# An antibody Fv against a tail assembly chaperone

The target is a tail assembly chaperone from *Actinoplanes rishiriensis*, possibly a single domain of it.

Target sequence: MPSFSLDDIRCAAEAKYGSTDIDLGSRIVKLLNPLRLPKTRRLALVAVQEKLNTEGADQEALLSEALTLVAESSPAAKALMSAVGDDLAVLVEIFARYSEGTQAGEASPSAG

Starting Fv, numbered sequentially along each chain: VH: EVQLQQSGPVLVKPGASVKISCKASGYTFTKHYMHWVRQSNGKSLEWIGRIFSGNGAESYKHNFKDKASLTVDKSSSTAYMELHSLTSEDSAVYYCARARLDYWGQGTTLTVSS VL: QAVVTQESALTTSPGETVTLTCRSSTGVPFDLIYHNWVQEKPDHLFTGLIAGTSERFPGVPARFSGSLIGDKAALTITGAQTEDEAIYFCALQFLILRVFGGGTKLTVL

The two are predicted to dock like this:
Amino acid sequence: MPSFSLDDIRCAAEAKYGSTDIDLGSRIVKLLNPLRLPKTRRLALVAVQEKLNTEGADQEALLSEALTLVAESSPAAKALMSAVGDDLAVLVEIFARYSEGTQAGEASPSAG
Amino acid sequence: EVQLQQSGPVLVKPGASVKISCKASGYTFTKHYMHWVRQSNGKSLEWIGRIFSGNGAESYKHNFKDKASLTVDKSSSTAYMELHSLTSEDSAVYYCARARLDYWGQGTTLTVSS
Amino acid sequence: QAVVTQESALTTSPGETVTLTCRSSTGVPFDLIYHNWVQEKPDHLFTGLIAGTSERFPGVPARFSGSLIGDKAALTITGAQTEDEAIYFCALQFLILRVFGGGTKLTVL
Repeated sequence: MPSFSLDDIRCAAEAKYGSTDIDLGSRIVKLLNPLRLPKTRRLALVAVQEKLNTEGADQEALLSEALTLVAESSPAAKALMSAVGDDLAVLVEIFARYSEGTQAGEASPSAG
Repeated sequence: EVQLQQSGPVLVKPGASVKISCKASGYTFTKHYMHWVRQSNGKSLEWIGRIFSGNGAESYKHNFKDKASLTVDKSSSTAYMELHSLTSEDSAVYYCARARLDYWGQGTTLTVSS
Repeated sequence: QAVVTQESALTTSPGETVTLTCRSSTGVPFDLIYHNWVQEKPDHLFTGLIAGTSERFPGVPARFSGSLIGDKAALTITGAQTEDEAIYFCALQFLILRVFGGGTKLTVL
């Protein structure tokens, strides 16, 4: 067959550019690989990254913005933000795992 | 002029811990991240982690999260990296670098030898 | 695991233009990844050159320029000088993650 089905192509993309999944107990929130985001959200994510390197950056606000940009949906982002609350250390750890898992198609960080 | 002055070379046995210092001057220390990087075999660089000097928020590359501990002392404008459970594979030159990687310390040579 | 690939070595001559490149093995375009160029001179003398695609740090000579070429980041030295003999690293940054390339040894004969 000289053609490729769109479904086969989608499966290959999902396998290569997998999400980072955060288990809240009540649901799983998916943080999407940047290549799975619409262009406008990809560009907004680049802007967040640039701002994180500026003097006086509000790190918590910027990582919270990144969360809304990469979550699978607005309800998913809201659920995760509620679960994190005001705990910046948890937010930083979430994005450490997201960053590592996104770059190489690496497996999610091990439990523990 | 921005300067990052690191502590001197260290020779230790396997299993030891060491603490490397990086004293910053010439800029507002508390407004920047400090990165830590190591160079093995005279060429390859590995990013270890970073710490925000203003509030101590830290992040690590996955394989270093149990190896390194980053702290800051705001009153002395000094960043610290403690390395744990050292093995010969940890022998390298360790650098601090200011955010955006524009200014680097002179390096601290760590030798782990039995 | 992400791999950042650079030429291992390049040779040029004074006055020539040379371009060093940097590519991520994941194929993620460098317009989606913040990156830096860093120079290592003898005796572990590291300094930053370029932030992001093309922003030179203060004091970096104008002969150094950054750009994107396809899926690669590029560092161009226009009119290379003998003091430019060094190892050049690119470093990519994605939020929390930082990964260095293997470095390009530039020889200026």

Every structure and outcome described here is a computational prediction, not a measurement.

## Light D31E + I96K

Light Asp31 grazes target Val46, and light Ile96, in CDR-L3, packs against target Phe95 and Ala96. The mutant ranks lower, and the starting design remains the parent. No reliable pose emerges. A charge on this nonpolar patch is a plausible cause, though the edits are not separated.

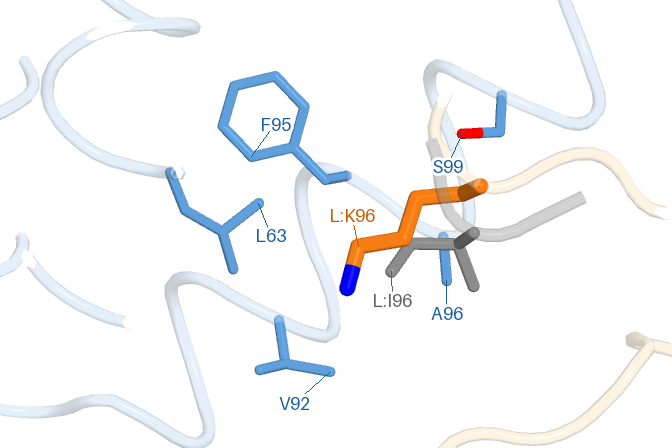
Light I96K, laid onto the parent's pose near target Val92, Phe95 and Ala96, with the old side chain gray, the new one orange and target residues blue. Here and below, any dashes link polar atoms that lie close in one sampled model; the text goes by what most predictions agree on, which may be fewer bonds.

## Light I96Y

Tyrosine alone replaces the isoleucine lying against target Phe95 and Ala96. The predicted effect is negative, and the edit is dropped. Again the pose is uncertain, suggesting that the patch suits a compact aliphatic group better than a large, polar-tipped ring.

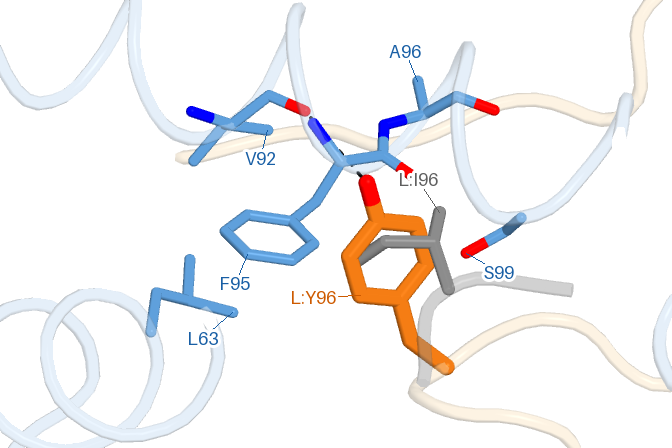
Light I96Y beside target Leu63, Val92, Phe95 and Ala96.

## Light F30I

Light Phe30, in CDR-L1, has no persistent contact with the target. The mutant ranks higher and becomes the parent. Isoleucine makes none either, but nearby light Val28 and Leu32 gain packing on target Thr102 and Pro34, while some other contacts lapse. The benefit may come indirectly, through the loop's shape.

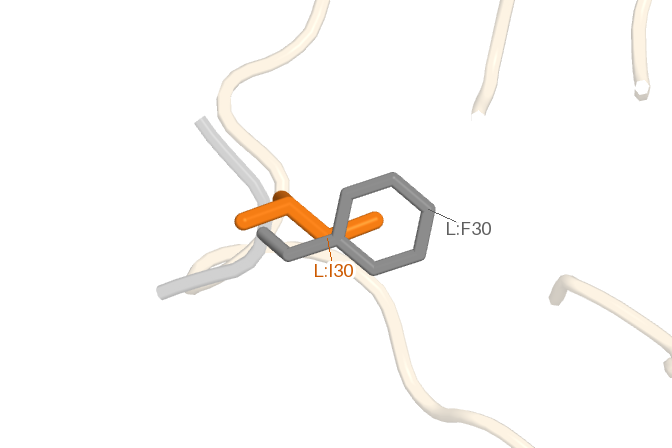
Light F30I, with no target residue close enough to draw.

## Heavy A57V

Heavy Ala57, in CDR-H2, only brushes target Leu88. The modelled interface improves, and valine is kept. It lightly touches target Gln59, Leu88 and Val92, so its extra methyl groups probably begin to fill a mostly nonpolar gap.

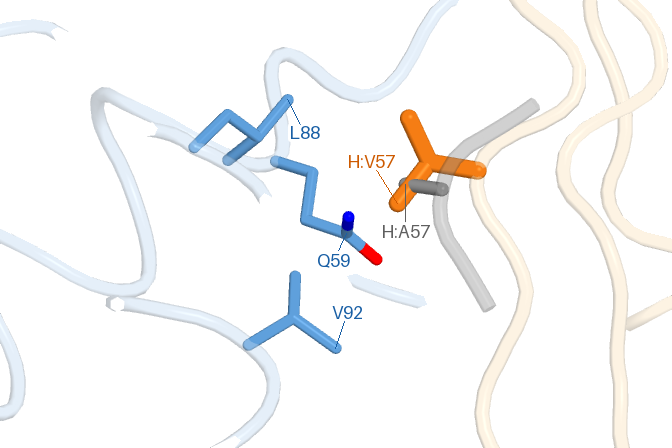
Heavy A57V near target Gln59, Leu88 and Val92.

## Heavy R100K + light D31Q

Heavy Arg100, in CDR-H3, rests against target Asn53, while light Asp31 skims target Val46. The ranking is essentially unchanged, and the parent stays. Lysine makes less contact with Asn53, and glutamine is as peripheral as aspartate, so neither original side chain appears essential.

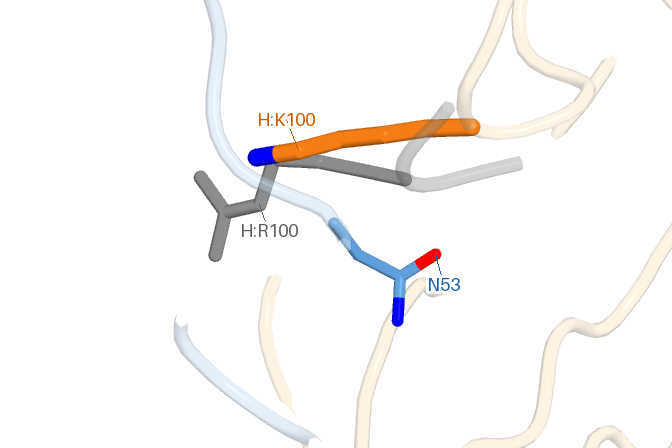
Heavy R100K beside target Asn53.

## Heavy F52I + light H35V

Heavy Phe52 has marginal contact with target Ala57, and light His35 has no stable target contact. This mutant is expected to be a stronger binder, and both edits carry forward. Heavy Ile52 packs on target Gln59, heavy Val57 settles against target Leu88, and heavy Tyr33 moves its hydrogen bond from target Gln59 to Asn53. The smaller residue may let CDR-H2 sit closer, though light Val35 could contribute without touching the target.

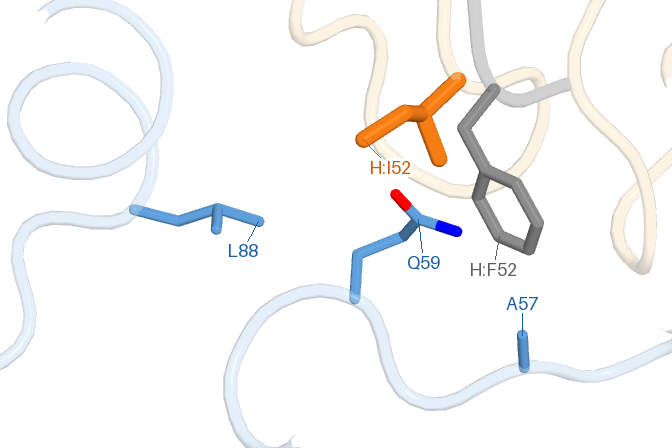
Heavy F52I among target Ala57, Gln59 and Leu88.

## Light I33H + R98S

Light Ile33 and Arg98 just reach target Gln49 and Asn53, respectively. The modelled interaction gets stronger, making this the new parent. Light His33 skims target Gln49 and Gln103, while light Ser98 has no lasting contact. Neighbouring residues both gain and lose packing, and the contacts offer no clear explanation.

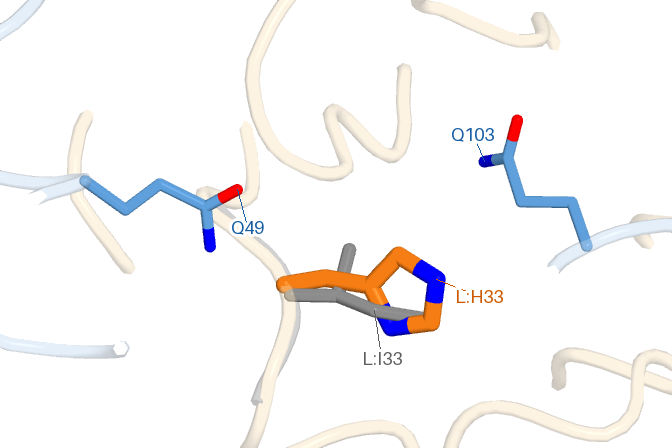
Light I33H near target Gln49 and Gln103.

## Heavy K31S + light L32M

Heavy Lys31 packs on target Glu55 and Gly56, with a backbone hydrogen bond to the latter. Light Leu32 lies against target Pro34 and Arg42, and its backbone bonds to Gln49. The predicted effect is neutral, so neither edit is retained. Both backbone bonds survive. Serine loses the packing on Gly56, while methionine adds target Leu45 and Val46.

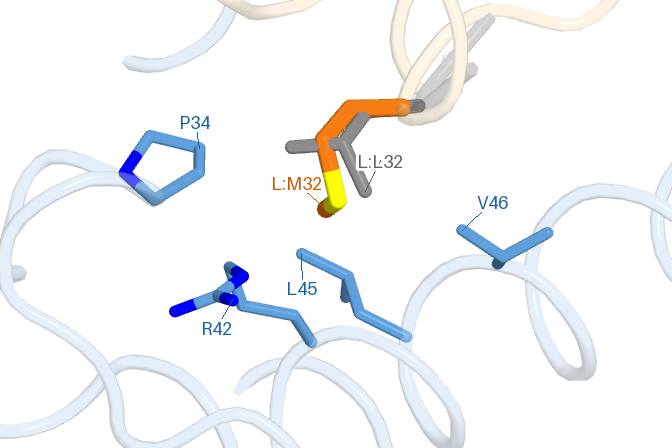
Light L32M against target Pro34, Arg42, Leu45 and Val46.

## Light I96R + L97T

In the current parent, light Ile96 nestles among target Leu63, Val92, Phe95 and Ala96, and light Leu97 packs on target Ser99 and Glu100. The modelled interface deteriorates sharply, and the pair is discarded. Arginine hydrogen-bonds to target Gln59 but loses Ala96, while threonine bonds to target Gln103 but loses Glu100. The new bonds probably cannot repay the lost packing and the cost of placing a charge among nonpolar groups.

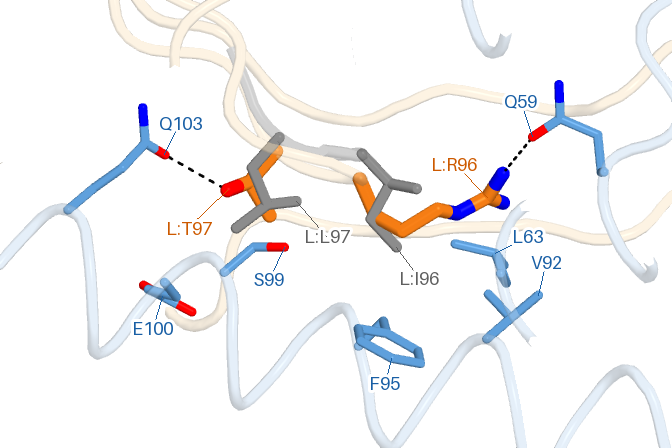
Light I96R + L97T with target Gln59, Leu63, Val92, Phe95, Ser99, Glu100 and Gln103.

## Light Y34R + V99I

Light Tyr34 covers target Gln49, Glu50 and Asn53, and light Val99 brushes target Gln103. The mutant ranks level with the parent, which stays. Arginine forms a salt bridge with Glu50 but leaves Asn53, and isoleucine packs on Gln103. These gains may be offset elsewhere, as heavy Lys65 loses its salt bridge to target Glu93.

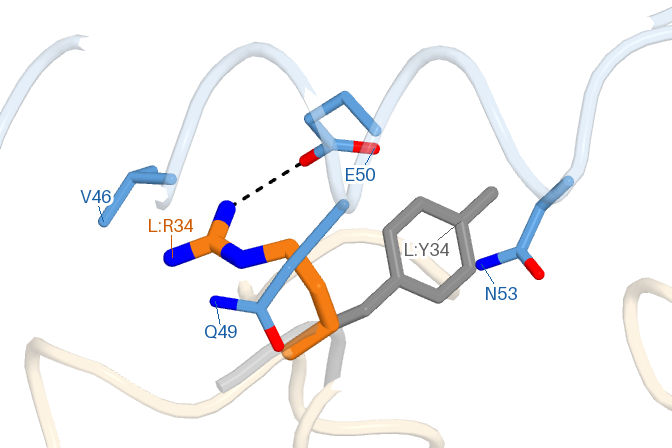
Light Y34R near target Val46, Gln49, Glu50 and Asn53.

## Light L32M

The leucine against target Pro34 and Arg42 now changes on its own. The modelled interaction holds steady, and the parent is unchanged. Methionine again reaches target Leu45 and Val46 and preserves the backbone bond to Gln49. Either nonpolar side chain seems adequate, which implies that the earlier heavy K31S was also roughly neutral.

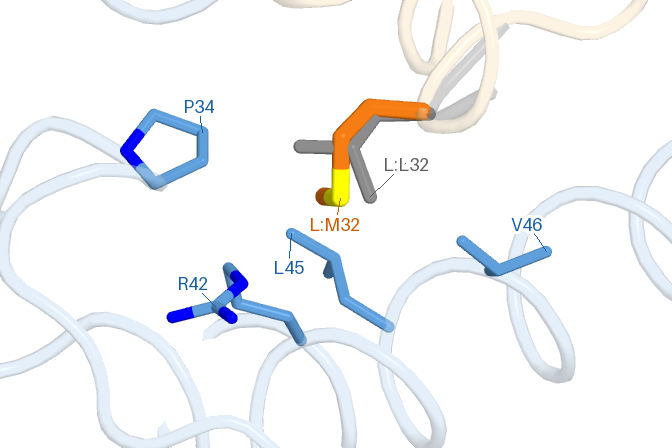
Light L32M alongside target Pro34, Arg42, Leu45 and Val46.

## Heavy K31Y + light G27T

Heavy Lys31 holds the target loop at Glu55 and Gly56, while light Gly27 grazes target Leu35 and Thr102. The mutant is expected to be a much weaker binder and is set aside. The pose shifts: tyrosine has no consistent contact, and the threonine backbone bonds to target Gln59. Either a bulky ring or the loss of glycine's flexibility could upset the original fit.

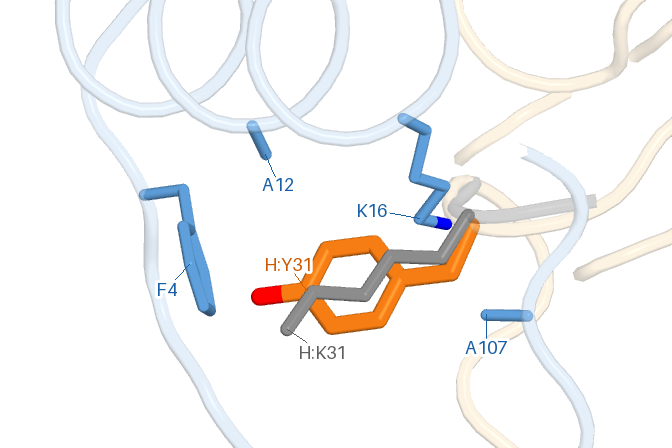
Heavy K31Y, with the parent laid onto the new pose, near target Phe4, Ala12, Lys16 and Ala107.

## Light P29I + Y34W + L97Y

Light Pro29 packs on target Leu35, light Tyr34 on target Gln49, Glu50 and Asn53, and light Leu97 on target Ser99 and Glu100. This combination ranks lower and is not kept. Tyrosine adds target Gln103, but isoleucine leaves Leu35 and tryptophan leaves Asn53. Hydrogen bonds from light Leu32 to Gln49 and light Gln93 to Asn53 also disappear. A reshaped CDR-L1 may be responsible, though no edit can be singled out.

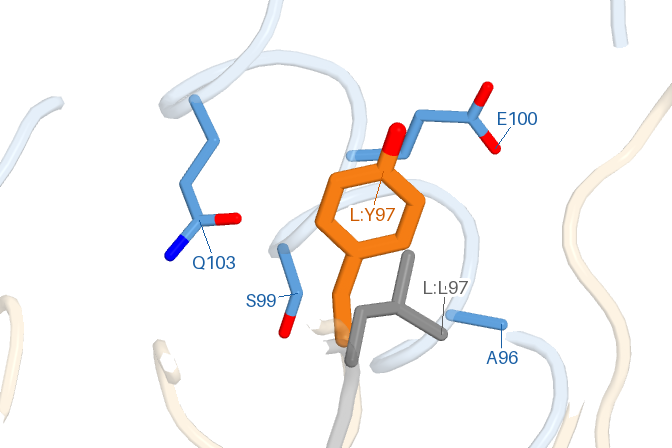
Light L97Y beside target Ala96, Ser99, Glu100 and Gln103.

## Light V28L + L32M + Y34Q

Within CDR-L1, light Val28 touches target Thr102 and Gln103, light Leu32 touches target Pro34 and Arg42, and light Tyr34 spans target Gln49, Glu50 and Asn53. The predicted effect is positive, and all three edits pass to the new parent. Leucine bridges Pro34 and Thr102, methionine adds target Val46, and glutamine retains Gln49 and Glu50. Heavy Lys61 gains a salt bridge to target Glu100, and light Thr26 a hydrogen bond to the Gln103 backbone. Since L32M alone was neutral, the gain probably involves the other edits or their combination.

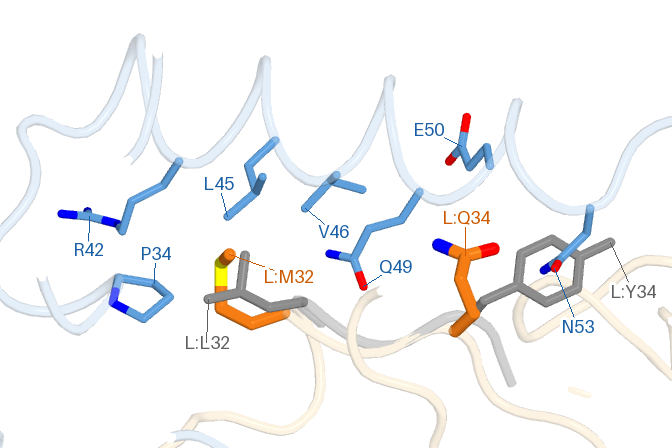
Light L32M + Y34Q with target Pro34, Arg42, Leu45, Val46, Gln49, Glu50 and Asn53.

## Light L92H + F94V

The backbone of light Leu92 bonds to target Gln103. Light Phe94 sits among target Pro34, Leu45, Gln49, Tyr98, Ser99, Thr102 and Gln103. The modelled interaction gets far weaker, and the parent stands. Histidine loses its hold on the target, and valine keeps only a backbone bond to Ser99. Emptying the aromatic ring's pocket is the likeliest cause, although F94V is not tested alone.

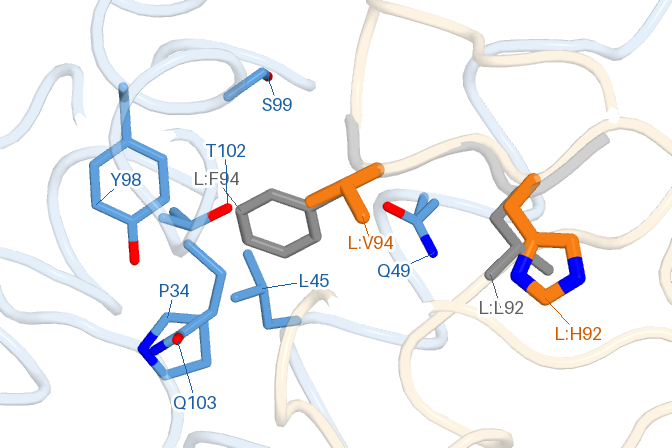
Light F94V + L92H amid target Pro34, Leu45, Gln49, Tyr98, Ser99, Thr102 and Gln103.

## Light T26R

Light Thr26 packs on target Gln103 and Ala104 and bonds to the Gln103 backbone. The ranking hardly moves, and threonine stays. Arginine only skims those residues and target Glu106, suggesting that contacts at this edge matter little.

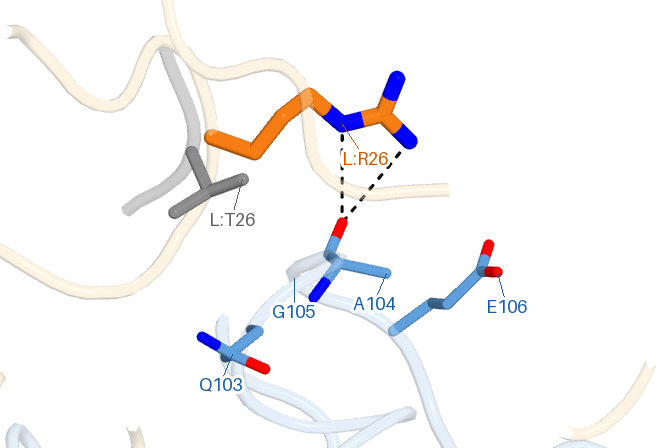
Light T26R near target Gln103, Ala104, Gly105 and Glu106.

## The resulting design

The best design carries heavy F52I + A57V and light V28L + F30I + L32M + I33H + Y34Q + H35V + R98S. It ranks far higher than the start, and its interface is predicted with confidence.

Sequence: VH: EVQLQQSGPVLVKPGASVKISCKASGYTFTKHYMHWVRQSNGKSLEWIGRIISGNGVESYKHNFKDKASLTVDKSSSTAYMELHSLTSEDSAVYYCARARLDYWGQGTTLTVSS VL: QAVVTQESALTTSPGETVTLTCRSSTGLPIDMHQVNWVQEKPDHLFTGLIAGTSERFPGVPARFSGSLIGDKAALTITGAQTEDEAIYFCALQFLILSVFGGGTKLTVL

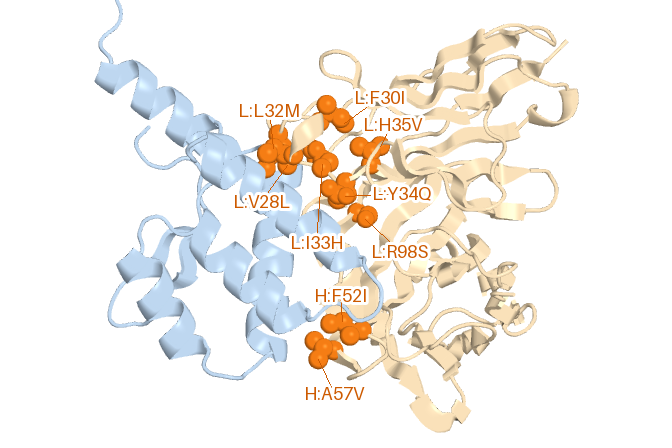
The final complex, with the target pale blue, the binder pale orange and side chains that differ from the start as orange spheres.

## What the target wants

The predictions favor an interface centred on CDR-L3. Light 94 appears to need a large aromatic group between target Pro34, Leu45 and Tyr98, and light 96 a branched aliphatic one against target Phe95 and Ala96. Light Leu95 and Leu97 pack alongside, with hydrogen bonds from the loop to target Gln49, Asn53, Ser99 and Gln103.

Around this core, the models favor valine at heavy 57, facing target Leu88 and Val92, and leucine or methionine at light 32. Heavy Ile52, light Leu28 and light Gln34 also fit, though each arrived with other edits. Light 26 accepts threonine or arginine, and heavy 31 lysine or serine.

The predictions argue against charged or bulky residues at light 96 and against shrinking light Phe94. More tentatively, they discourage replacing light Gly27 or Pro29, or putting a large ring at heavy 31.